Target, a bacterial nucleoid-associated protein of the YbaB/EbfC family: MFDKMKQLMELKKQADQIKRELDAITTEVSEVPGVKVVVTGSQSFRSIEIDGELLNVDNKRRLEGDLLRSVNAAIKKSQQLAAQKMKDVMPGLPGF

Starting antibody Fv: VH: QITLKESGPTLVKPTQTLTLTCTFSGFSLDPSGIRISWIRQPPGKALEWLASILSKDIKSYNPSLKSRLTVTKDTSKNQVVLTMTNMDPVDTATYYCARERNYDLDYWGQGTLVTVSS VL: DIQMTQSPSSLSTSVGDRVTITCRASQDINKRLAWYQQKPGKAPKLLIYDASTLQSGVASRFSGSGSGTDFTFTISSLQPEDVATYFCQQSFDPHLTFGQGTKLEIK

Modelled complex:
Amino acid sequence: MFDKMKQLMELKKQADQIKRELDAITTEVSEVPGVKVVVTGSQSFRSIEIDGELLNVDNKRRLEGDLLRSVNAAIKKSQQLAAQKMKDVMPGLPGF
Amino acid sequence: QITLKESGPTLVKPTQTLTLTCTFSGFSLDPSGIRISWIRQPPGKALEWLASILSKDIKSYNPSLKSRLTVTKDTSKNQVVLTMTNMDPVDTATYYCARERNYDLDYWGQGTLVTVSS
Amino acid sequence: DIQMTQSPSSLSTSVGDRVTITCRASQDINKRLAWYQQKPGKAPKLLIYDASTLQSGVASRFSGSGSGTDFTFTISSLQPEDVATYFCQQSFDPHLTFGQGTKLEIK
């Protein structure tokens, strides 16, 4: 019972460490001109920047679609960063 | 009323640079969310998008042609200019400029046929 | 880029018939699809945007439907002036792409 509890506590400590490291890694996505999104390896968004020339009622529907694609692309890159980090921390495990 | 018209040479030799001007009226690009797009159509074939421009800093190009294309605008003259380098006979097409609003091409010019041959 | 595939490539039918043309996108484009009519020797004309919204001044016999990857364009009762080639266009991505077109003729 103590050996299993100690193993679970050490596993939690490693998981917390990995999460903190992923929170510190960022990536930038620029899917379309004038829209920039920054996300962490833990899927926390740090910034969304939109060029002021895109802020027009005649561009509303386009901007909504472009932003949606940019956010989804950022999530995908965040997942790739997390997967690579797990591979670097736990080498030799299948599926990491 | 909203109109667009393409102007430029109708015959170009291989390797030459094509320059086309879109002159429009009945709307303004500055300031607005409206773009001018360039589209071409080879005889009997599908439409192919070339470029779109909102401003000097906000433009898009067809990735397969990007190294050959430049688009610029002069809002004081209501003109947009497309430049395409290193023309080849496969570039023979009708070239259109169109008004783009939310990715939709709601007004088109009549088009100009550009033939590339020696 | 997003590939657009139209079906059929050509269609010959009678005045008054219902016409159906389909368009398939290579990925989910939500409802971001437009339909154009191009008469011989003329520039395309926008008929429908956002899959089903009729452009101002377009006859009500034209309609569109669909979402995701599969879209349908319908002429409820074909008129002689509807002889044209019809194109779909995805309006989802800055790299605008078009279907290859459907040539519509009257028997």

All structures and binding outcomes here were computed, and none was checked by experiment. Residues are numbered sequentially along each chain.

The site had a basic helical stretch bearing target R61, R62 and R69, and an acidic region comprising target E53 in a helix and D51 and D58 in loops. In the starting model, heavy-chain CDR-H3 engaged both: E100, R101 and D104 formed salt bridges with target R62, D58 and R61, respectively. CDR-H2 lay against target P33, D51 and E53, while the light chain reached target V32, R61 and R69. Each variant was built on the incumbent, the best design up to that point.

## Variant 1: heavy-chain 31, light-chain 32

There was reason to expect that heavy-chain P31->N with light-chain R32->K made binding neither stronger nor weaker. In CDR-H1, the proline had only grazed target N56, whereas the asparagine hydrogen-bonded to it through its own backbone. In CDR-L1, the lysine lost the arginine's packing on target R61 and its hydrogen bond to that residue's backbone, yet still put positive charge nearby. Gain and loss may have cancelled, and the starting design remained the incumbent.

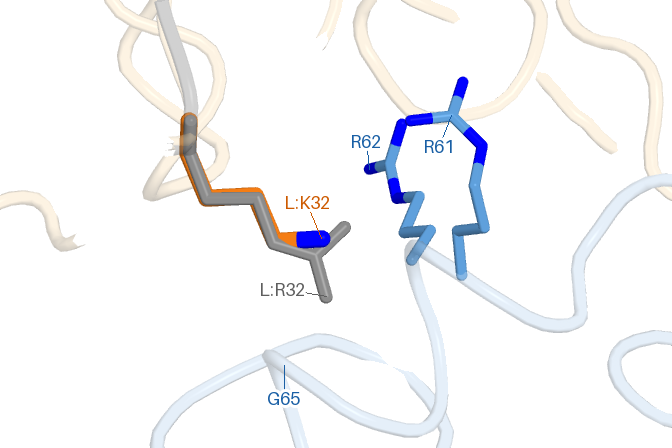
Light-chain R32->K with target R61, R62 and G65, showing the old side chain in gray, the new one in orange and target residues in blue. Dashes in these pictures mark polar contacts in a single prediction; a bond that most other predictions lack is treated as absent in the text.

## Variant 2: heavy-chain 58, light-chain 50

Incorporating heavy-chain I58->D and light-chain D50->W was predicted to reduce affinity sharply. The CDR-H2 isoleucine had rested on target P33 and D51, and the CDR-L2 aspartate had formed a salt bridge with target R61. The variant could not be placed reliably. A carboxylate beside target D51 or a bulky indole beside target R61 could each have been responsible.

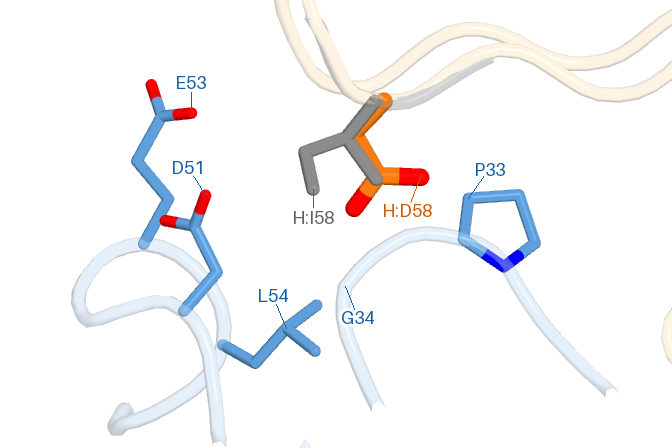
Heavy-chain I58->D, laid onto the earlier design's pose, with target P33, D51 and E53.

## Variant 3: heavy-chain 54

With heavy-chain L54->Y, modelled binding came out weaker than for the incumbent. This CDR-H2 leucine had packed against target E53. The larger, more rigid tyrosine may have fitted poorly, but there was no trustworthy pose to confirm this.

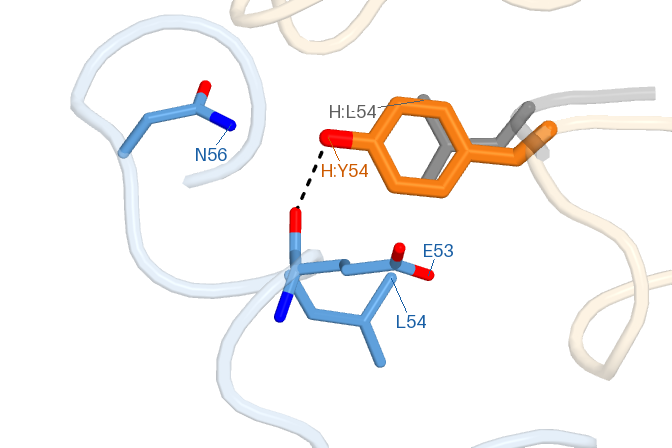
Heavy-chain L54->Y with target E53, L54 and N56.

## Variant 4: heavy-chain 101

According to the structural model, heavy-chain R101->H left binding essentially unaffected. The salt bridge from CDR-H3 to target D58 gave way to simple packing, as suits a mostly uncharged histidine, and light-chain F92 lost its backbone hydrogen bond to target R69. The charge pair therefore seemed dispensable, though the replacement was not kept.

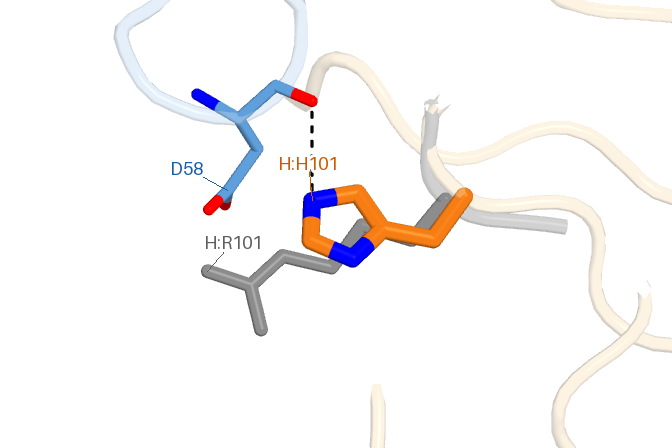
Heavy-chain R101->H beside target D58.

## Variant 5: heavy-chain 101

Heavy-chain R101->W was likely, by prediction, neutral for binding relative to the incumbent. Tryptophan also packed against target D58 in place of the salt bridge. Light-chain P94 gained contact with target R69, while heavy-chain Y103 stopped packing against target D66. The position apparently had room for very different side chains, and the incumbent stood.

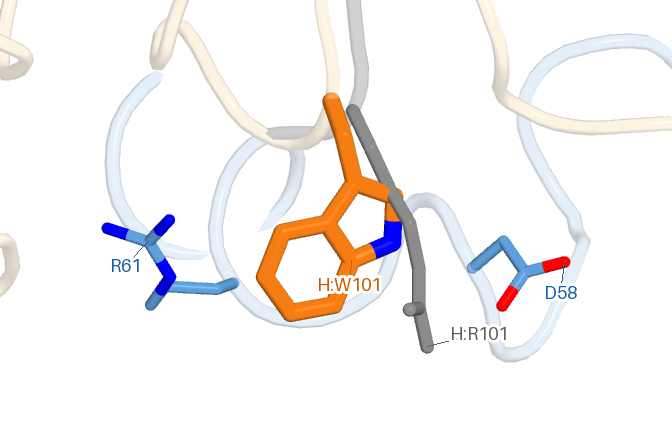
Heavy-chain R101->W with target D58 and R61.

## Variant 6: heavy-chain 33 and 35

The computed binding verdict on heavy-chain G33->D with R35->A, both in CDR-H1, was steady. The aspartate packed against target D58 and N59, which glycine had merely brushed. The alanine gave up a hydrogen bond to target N59 and most contact with target R62, but also removed a positive charge next to that arginine.

Elsewhere, heavy-chain L54 lost its packing on target E53, heavy-chain R101 its salt bridge, and heavy-chain N102 its hydrogen bond to the target R61 backbone. Light-chain P94 gained contact with target P33. New packing and reduced repulsion may have offset the losses, and neither replacement was retained.

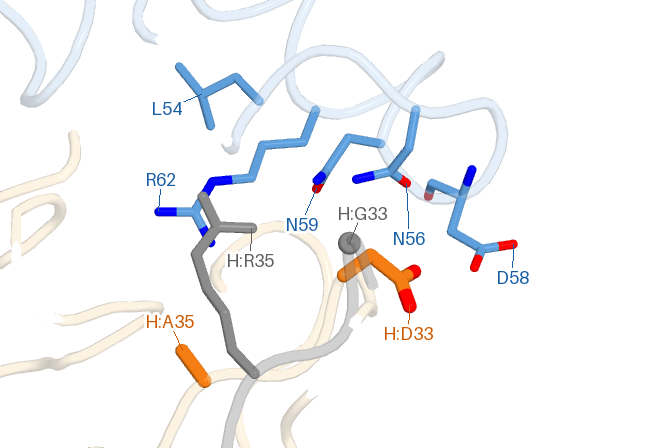
Heavy-chain G33->D and R35->A with target N56, D58, N59 and R62.

## Variant 7: heavy-chain 33 and 102, light-chain 94

Heavy-chain G33->N and N102->S, together with light-chain P94->T, gave reason to expect weaker binding. Heavy-chain N102 had packed against target R61 and R62 and hydrogen-bonded to their backbone, which a shorter serine might not reach. The CDR-L3 proline had made a nonpolar contact with target V32. With no dependable pose, the loss could not be assigned to any one replacement.

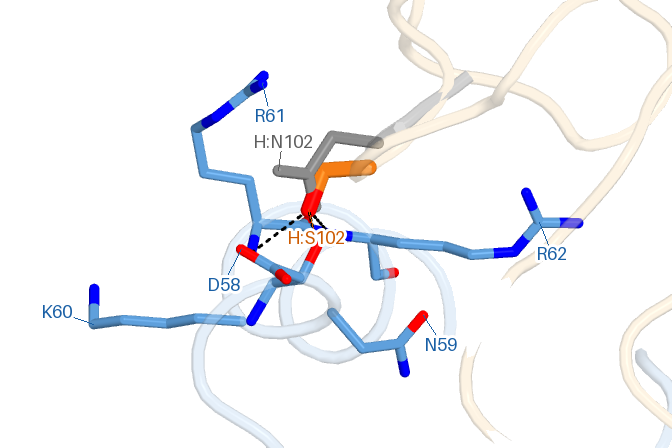
Heavy-chain N102->S with target D58, N59, R61 and R62.

## Variant 8: heavy-chain 31, 55 and 102

Incorporating heavy-chain P31->S, S55->N and N102->W was expected to reduce affinity greatly. The proline had scarcely met target N56, but the CDR-H2 serine had hydrogen-bonded to target E53. Tryptophan at heavy-chain 102 put a large ring where a compact amide had bonded to the target backbone. That was a plausible cause, although the pose was uncertain and the replacements were not separated.

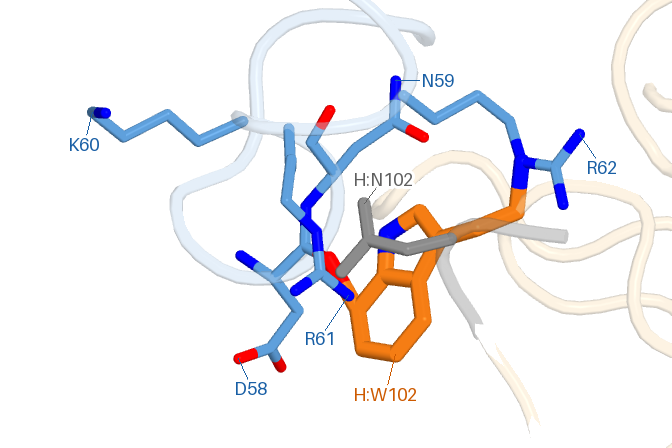
Heavy-chain N102->W with target D58, N59, R61 and R62.

## Variant 9: heavy-chain 33, 57 and 103

With heavy-chain G33->T, D57->G and Y103->H, predicted binding came out far weaker than for the incumbent. Of the original residues, only the CDR-H3 tyrosine had made substantial contacts, lying against target R62 and D66 and hydrogen-bonding to the latter. Histidine may have been too short to do the same, though altered loop flexibility from the other replacements could also have mattered. No reliable bound arrangement emerged.

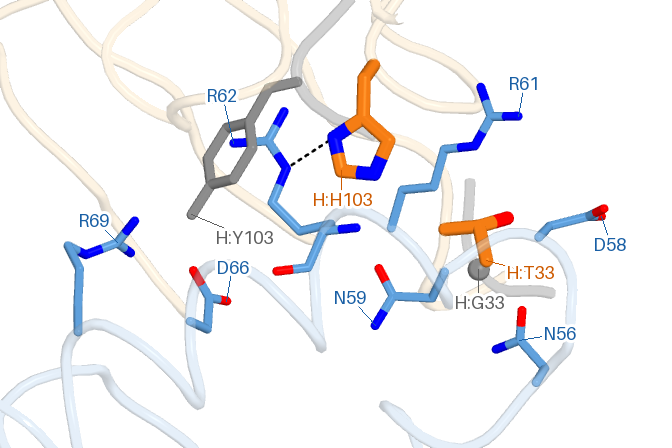
Heavy-chain Y103->H and G33->T with target N56, D58, R62 and D66.

## Variant 10: heavy-chain 33

According to the model, heavy-chain G33->R left binding about where it was. Glycine had only skimmed the target loop at N56, D58 and N59, whereas arginine formed a salt bridge with target D58. Such a pair can yield little once both charges have shed water, which may explain the result. The starting design was still the incumbent.

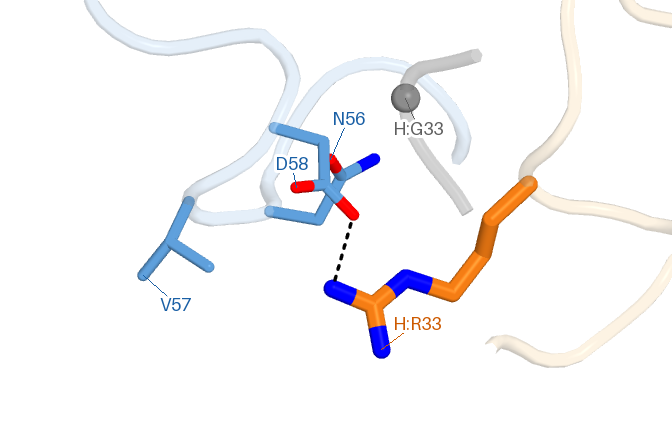
Heavy-chain G33->R with target N56, V57 and D58, the old binder laid onto the new pose.

## Variant 11: light-chain 50

Light-chain D50->Y was predicted to be beneficial for binding relative to the incumbent. The salt bridge with target R61 disappeared, but the tyrosine still packed against that arginine, and neighbouring light-chain Y49, in the framework, joined it. Aromatic rings suit arginine's flat guanidinium group, and heavy-chain D104 already supplied a countercharge, so added packing may have been worth more than a second acid. This variant became the incumbent.

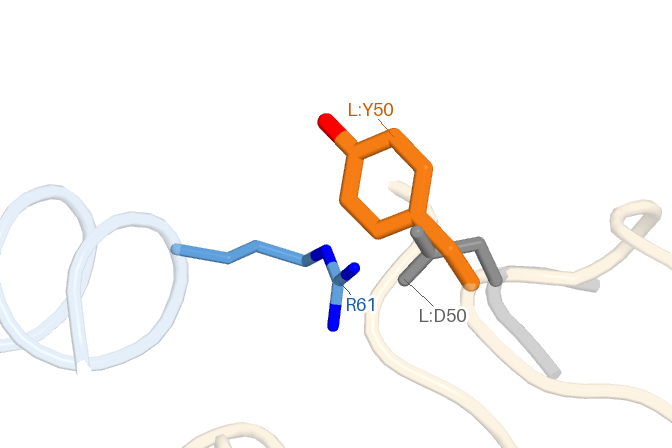
Light-chain D50->Y beside target R61.

## Variant 12: heavy-chain 57 and 101

For heavy-chain D57->R with R101->K, the computed verdict was improved binding. The CDR-H2 aspartate had made no consistent contact, whereas arginine formed salt bridges with target D51 and E53 and packed against the latter. The lysine preserved the incumbent's packing and salt bridge with target D58. Heavy-chain I34 and N102 lost their packing on target D58 and N59, respectively.

The new charge match in CDR-H2 seemed the likelier source of the gain, but neither replacement was tested alone. Both were carried forward with light-chain Y50.

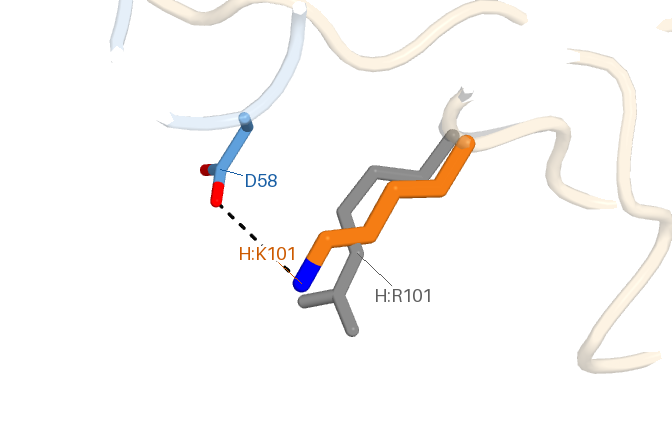
Heavy-chain R101->K beside target D58.

## Variant 13: heavy-chain 54

There was reason to expect that heavy-chain L54->Y, now on the updated incumbent, made binding weaker. This time a pose was available, in which tyrosine kept the packing on target E53 and added a hydrogen bond to its backbone. These contacts did not explain the decline, which nevertheless agreed with variant 3.

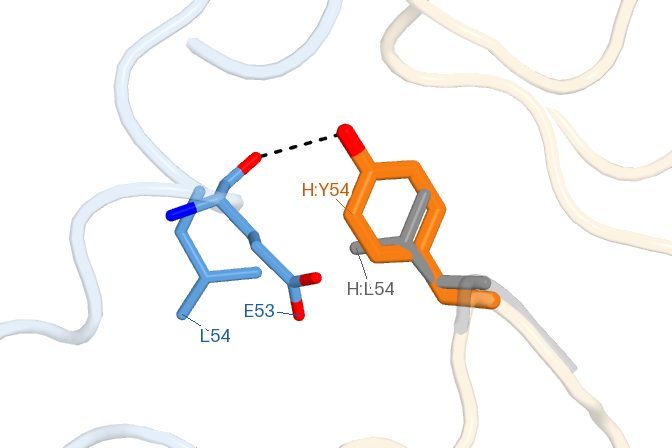
Heavy-chain L54->Y with target E53 and L54.

## Variant 14: heavy-chain 29 and 54

Incorporating heavy-chain L29->E and L54->Y was predicted to reduce affinity. In CDR-H1, a leucine without lasting target contact became a negative charge near target D58. The tyrosine contacted target E53 as before and also hydrogen-bonded to target N56, while light-chain F92 lost its backbone bond to target R69. Because the tyrosine had been unfavorable alone, the glutamate's own effect remained unclear.

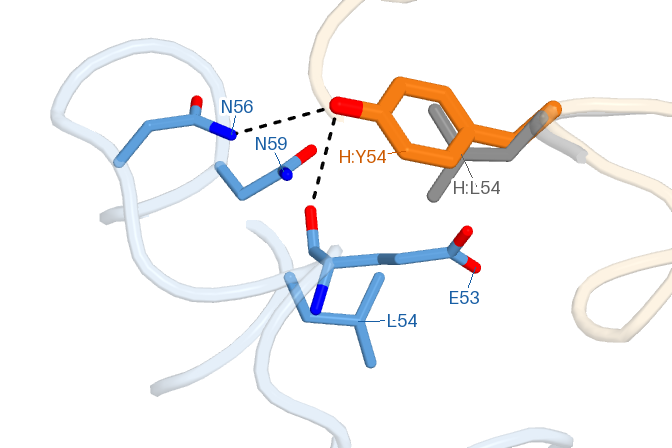
Heavy-chain L54->Y with target E53, L54, N56 and N59.

## Variant 15: heavy-chain 33

With heavy-chain G33->R, computed binding came out about equal to the incumbent's. In place of glycine's faint contacts, arginine again paired with target D58 and now also lay against target N56. As in variant 10, the extra contact brought no clear benefit, and variant 12 stayed the incumbent.

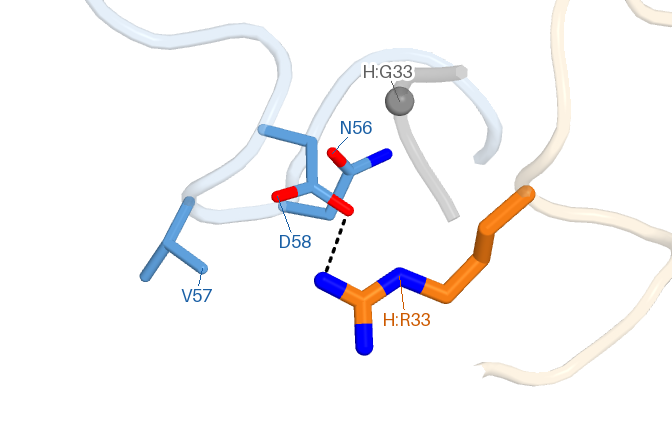
Heavy-chain G33->R with target N56, V57 and D58, the old binder superimposed on the new pose.

## Variant 16: heavy-chain 35 and 58

According to the structural model, heavy-chain R35->P with I58->P decreased binding. Heavy-chain P35 lost the hydrogen bond to target N59 and hardly reached target R62. Heavy-chain P58 kept contact with target P33 but exchanged target D51 for L54.

Heavy-chain R57 traded its salt bridge with target E53 for a backbone hydrogen bond, and light-chain R32 lost both its packing and its like-charge contact with target R61. Heavy-chain S32 gained a backbone bond to target N56, and heavy-chain N102 regained packing on target N59. Proline restricts the backbone, so these scattered shifts may have reflected distorted loops. The variant was dropped.

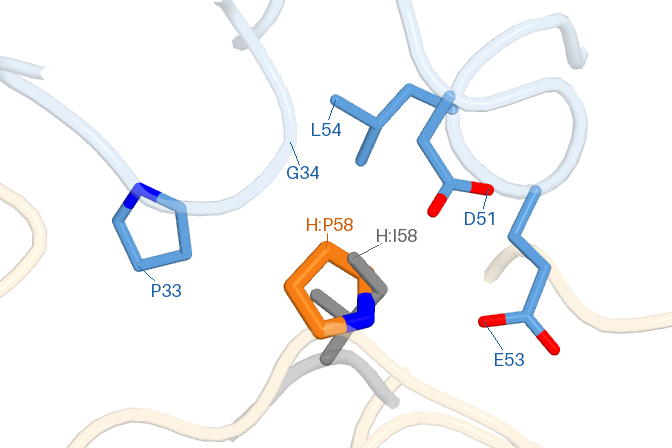
Heavy-chain I58->P with target P33, D51, E53 and L54.

## Variant 17: heavy-chain 29, 33 and 35

Heavy-chain L29->E, G33->R and R35->V together were likely beneficial for binding, as modelled against the incumbent. The glutamate again sat near the like charge of target D58, and the new arginine packed against target N56 without a salt bridge. Valine gave up the hydrogen bond to target N59 and only grazed target R62, removing the positive charge beside it. Heavy-chain Y103 gained a hydrogen bond to target R62, and light-chain P94 gained packing on target P33.

Reduced repulsion at target R62 may have helped, but alanine and proline had removed the same charge in other combinations without a net gain. The benefit could only be credited to the three replacements together, and all were kept.

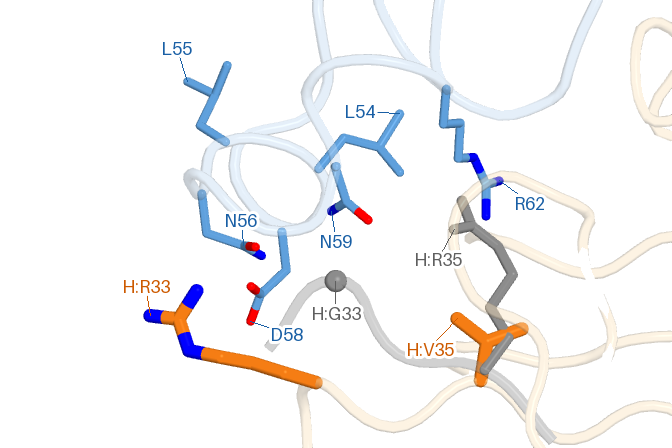
Heavy-chain R35->V and G33->R with target N56, D58, N59 and R62.

## The resulting design

Variant 17 was the best design overall: VH: QITLKESGPTLVKPTQTLTLTCTFSGFSEDPSRIVISWIRQPPGKALEWLASILSKRIKSYNPSLKSRLTVTKDTSKNQVVLTMTNMDPVDTATYYCAREKNYDLDYWGQGTLVTVSS VL: DIQMTQSPSSLSTSVGDRVTITCRASQDINKRLAWYQQKPGKAPKLLIYYASTLQSGVASRFSGSGSGTDFTFTISSLQPEDVATYFCQQSFDPHLTFGQGTKLEIK

It carried heavy-chain L29->E, G33->R, R35->V, D57->R and R101->K, plus light-chain D50->Y. Its predicted binding was far better than the starting design's, with moderate confidence in the modelled interface.

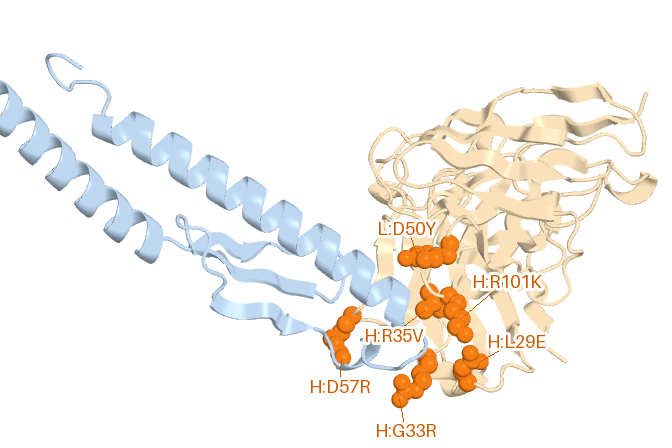
The whole final complex, with the target in pale blue, the binder in pale orange and side chains that differ from the start as orange spheres.

## What the predictions favored

Along the target's basic helix, the predictions favored a mix of acids and aromatic rings. Heavy-chain E100, heavy-chain D104 and light-chain D93 paired with target R62, R61 and R69, respectively, although these acids were never varied. Light-chain Y49 and Y50 packed against target R61, and the latter was the only replacement that helped when tested alone. The favored designs also kept a compact amide at heavy-chain 102 for the target backbone and a tyrosine at heavy-chain 103 for target R62 and D66.

Around target D51 and E53, they favored a long positive side chain at heavy-chain 57, introduced alongside heavy-chain K101, with aliphatic residues retained at heavy-chain 54 and 58 and a small hydroxyl at 55. Heavy-chain 101 accepted either a cation or a ring against target D58. In CDR-H1, heavy-chain E29, R33 and V35 were favored as a set, while the arginine alone was neutral.

The clearest thing to avoid was tyrosine at heavy-chain 54, even when it added hydrogen bonds. On the less direct evidence of combined replacements, the predictions also argued against serine or tryptophan at heavy-chain 102, histidine at 103, aspartate at 58, prolines at 35 and 58, and tryptophan at light-chain 50.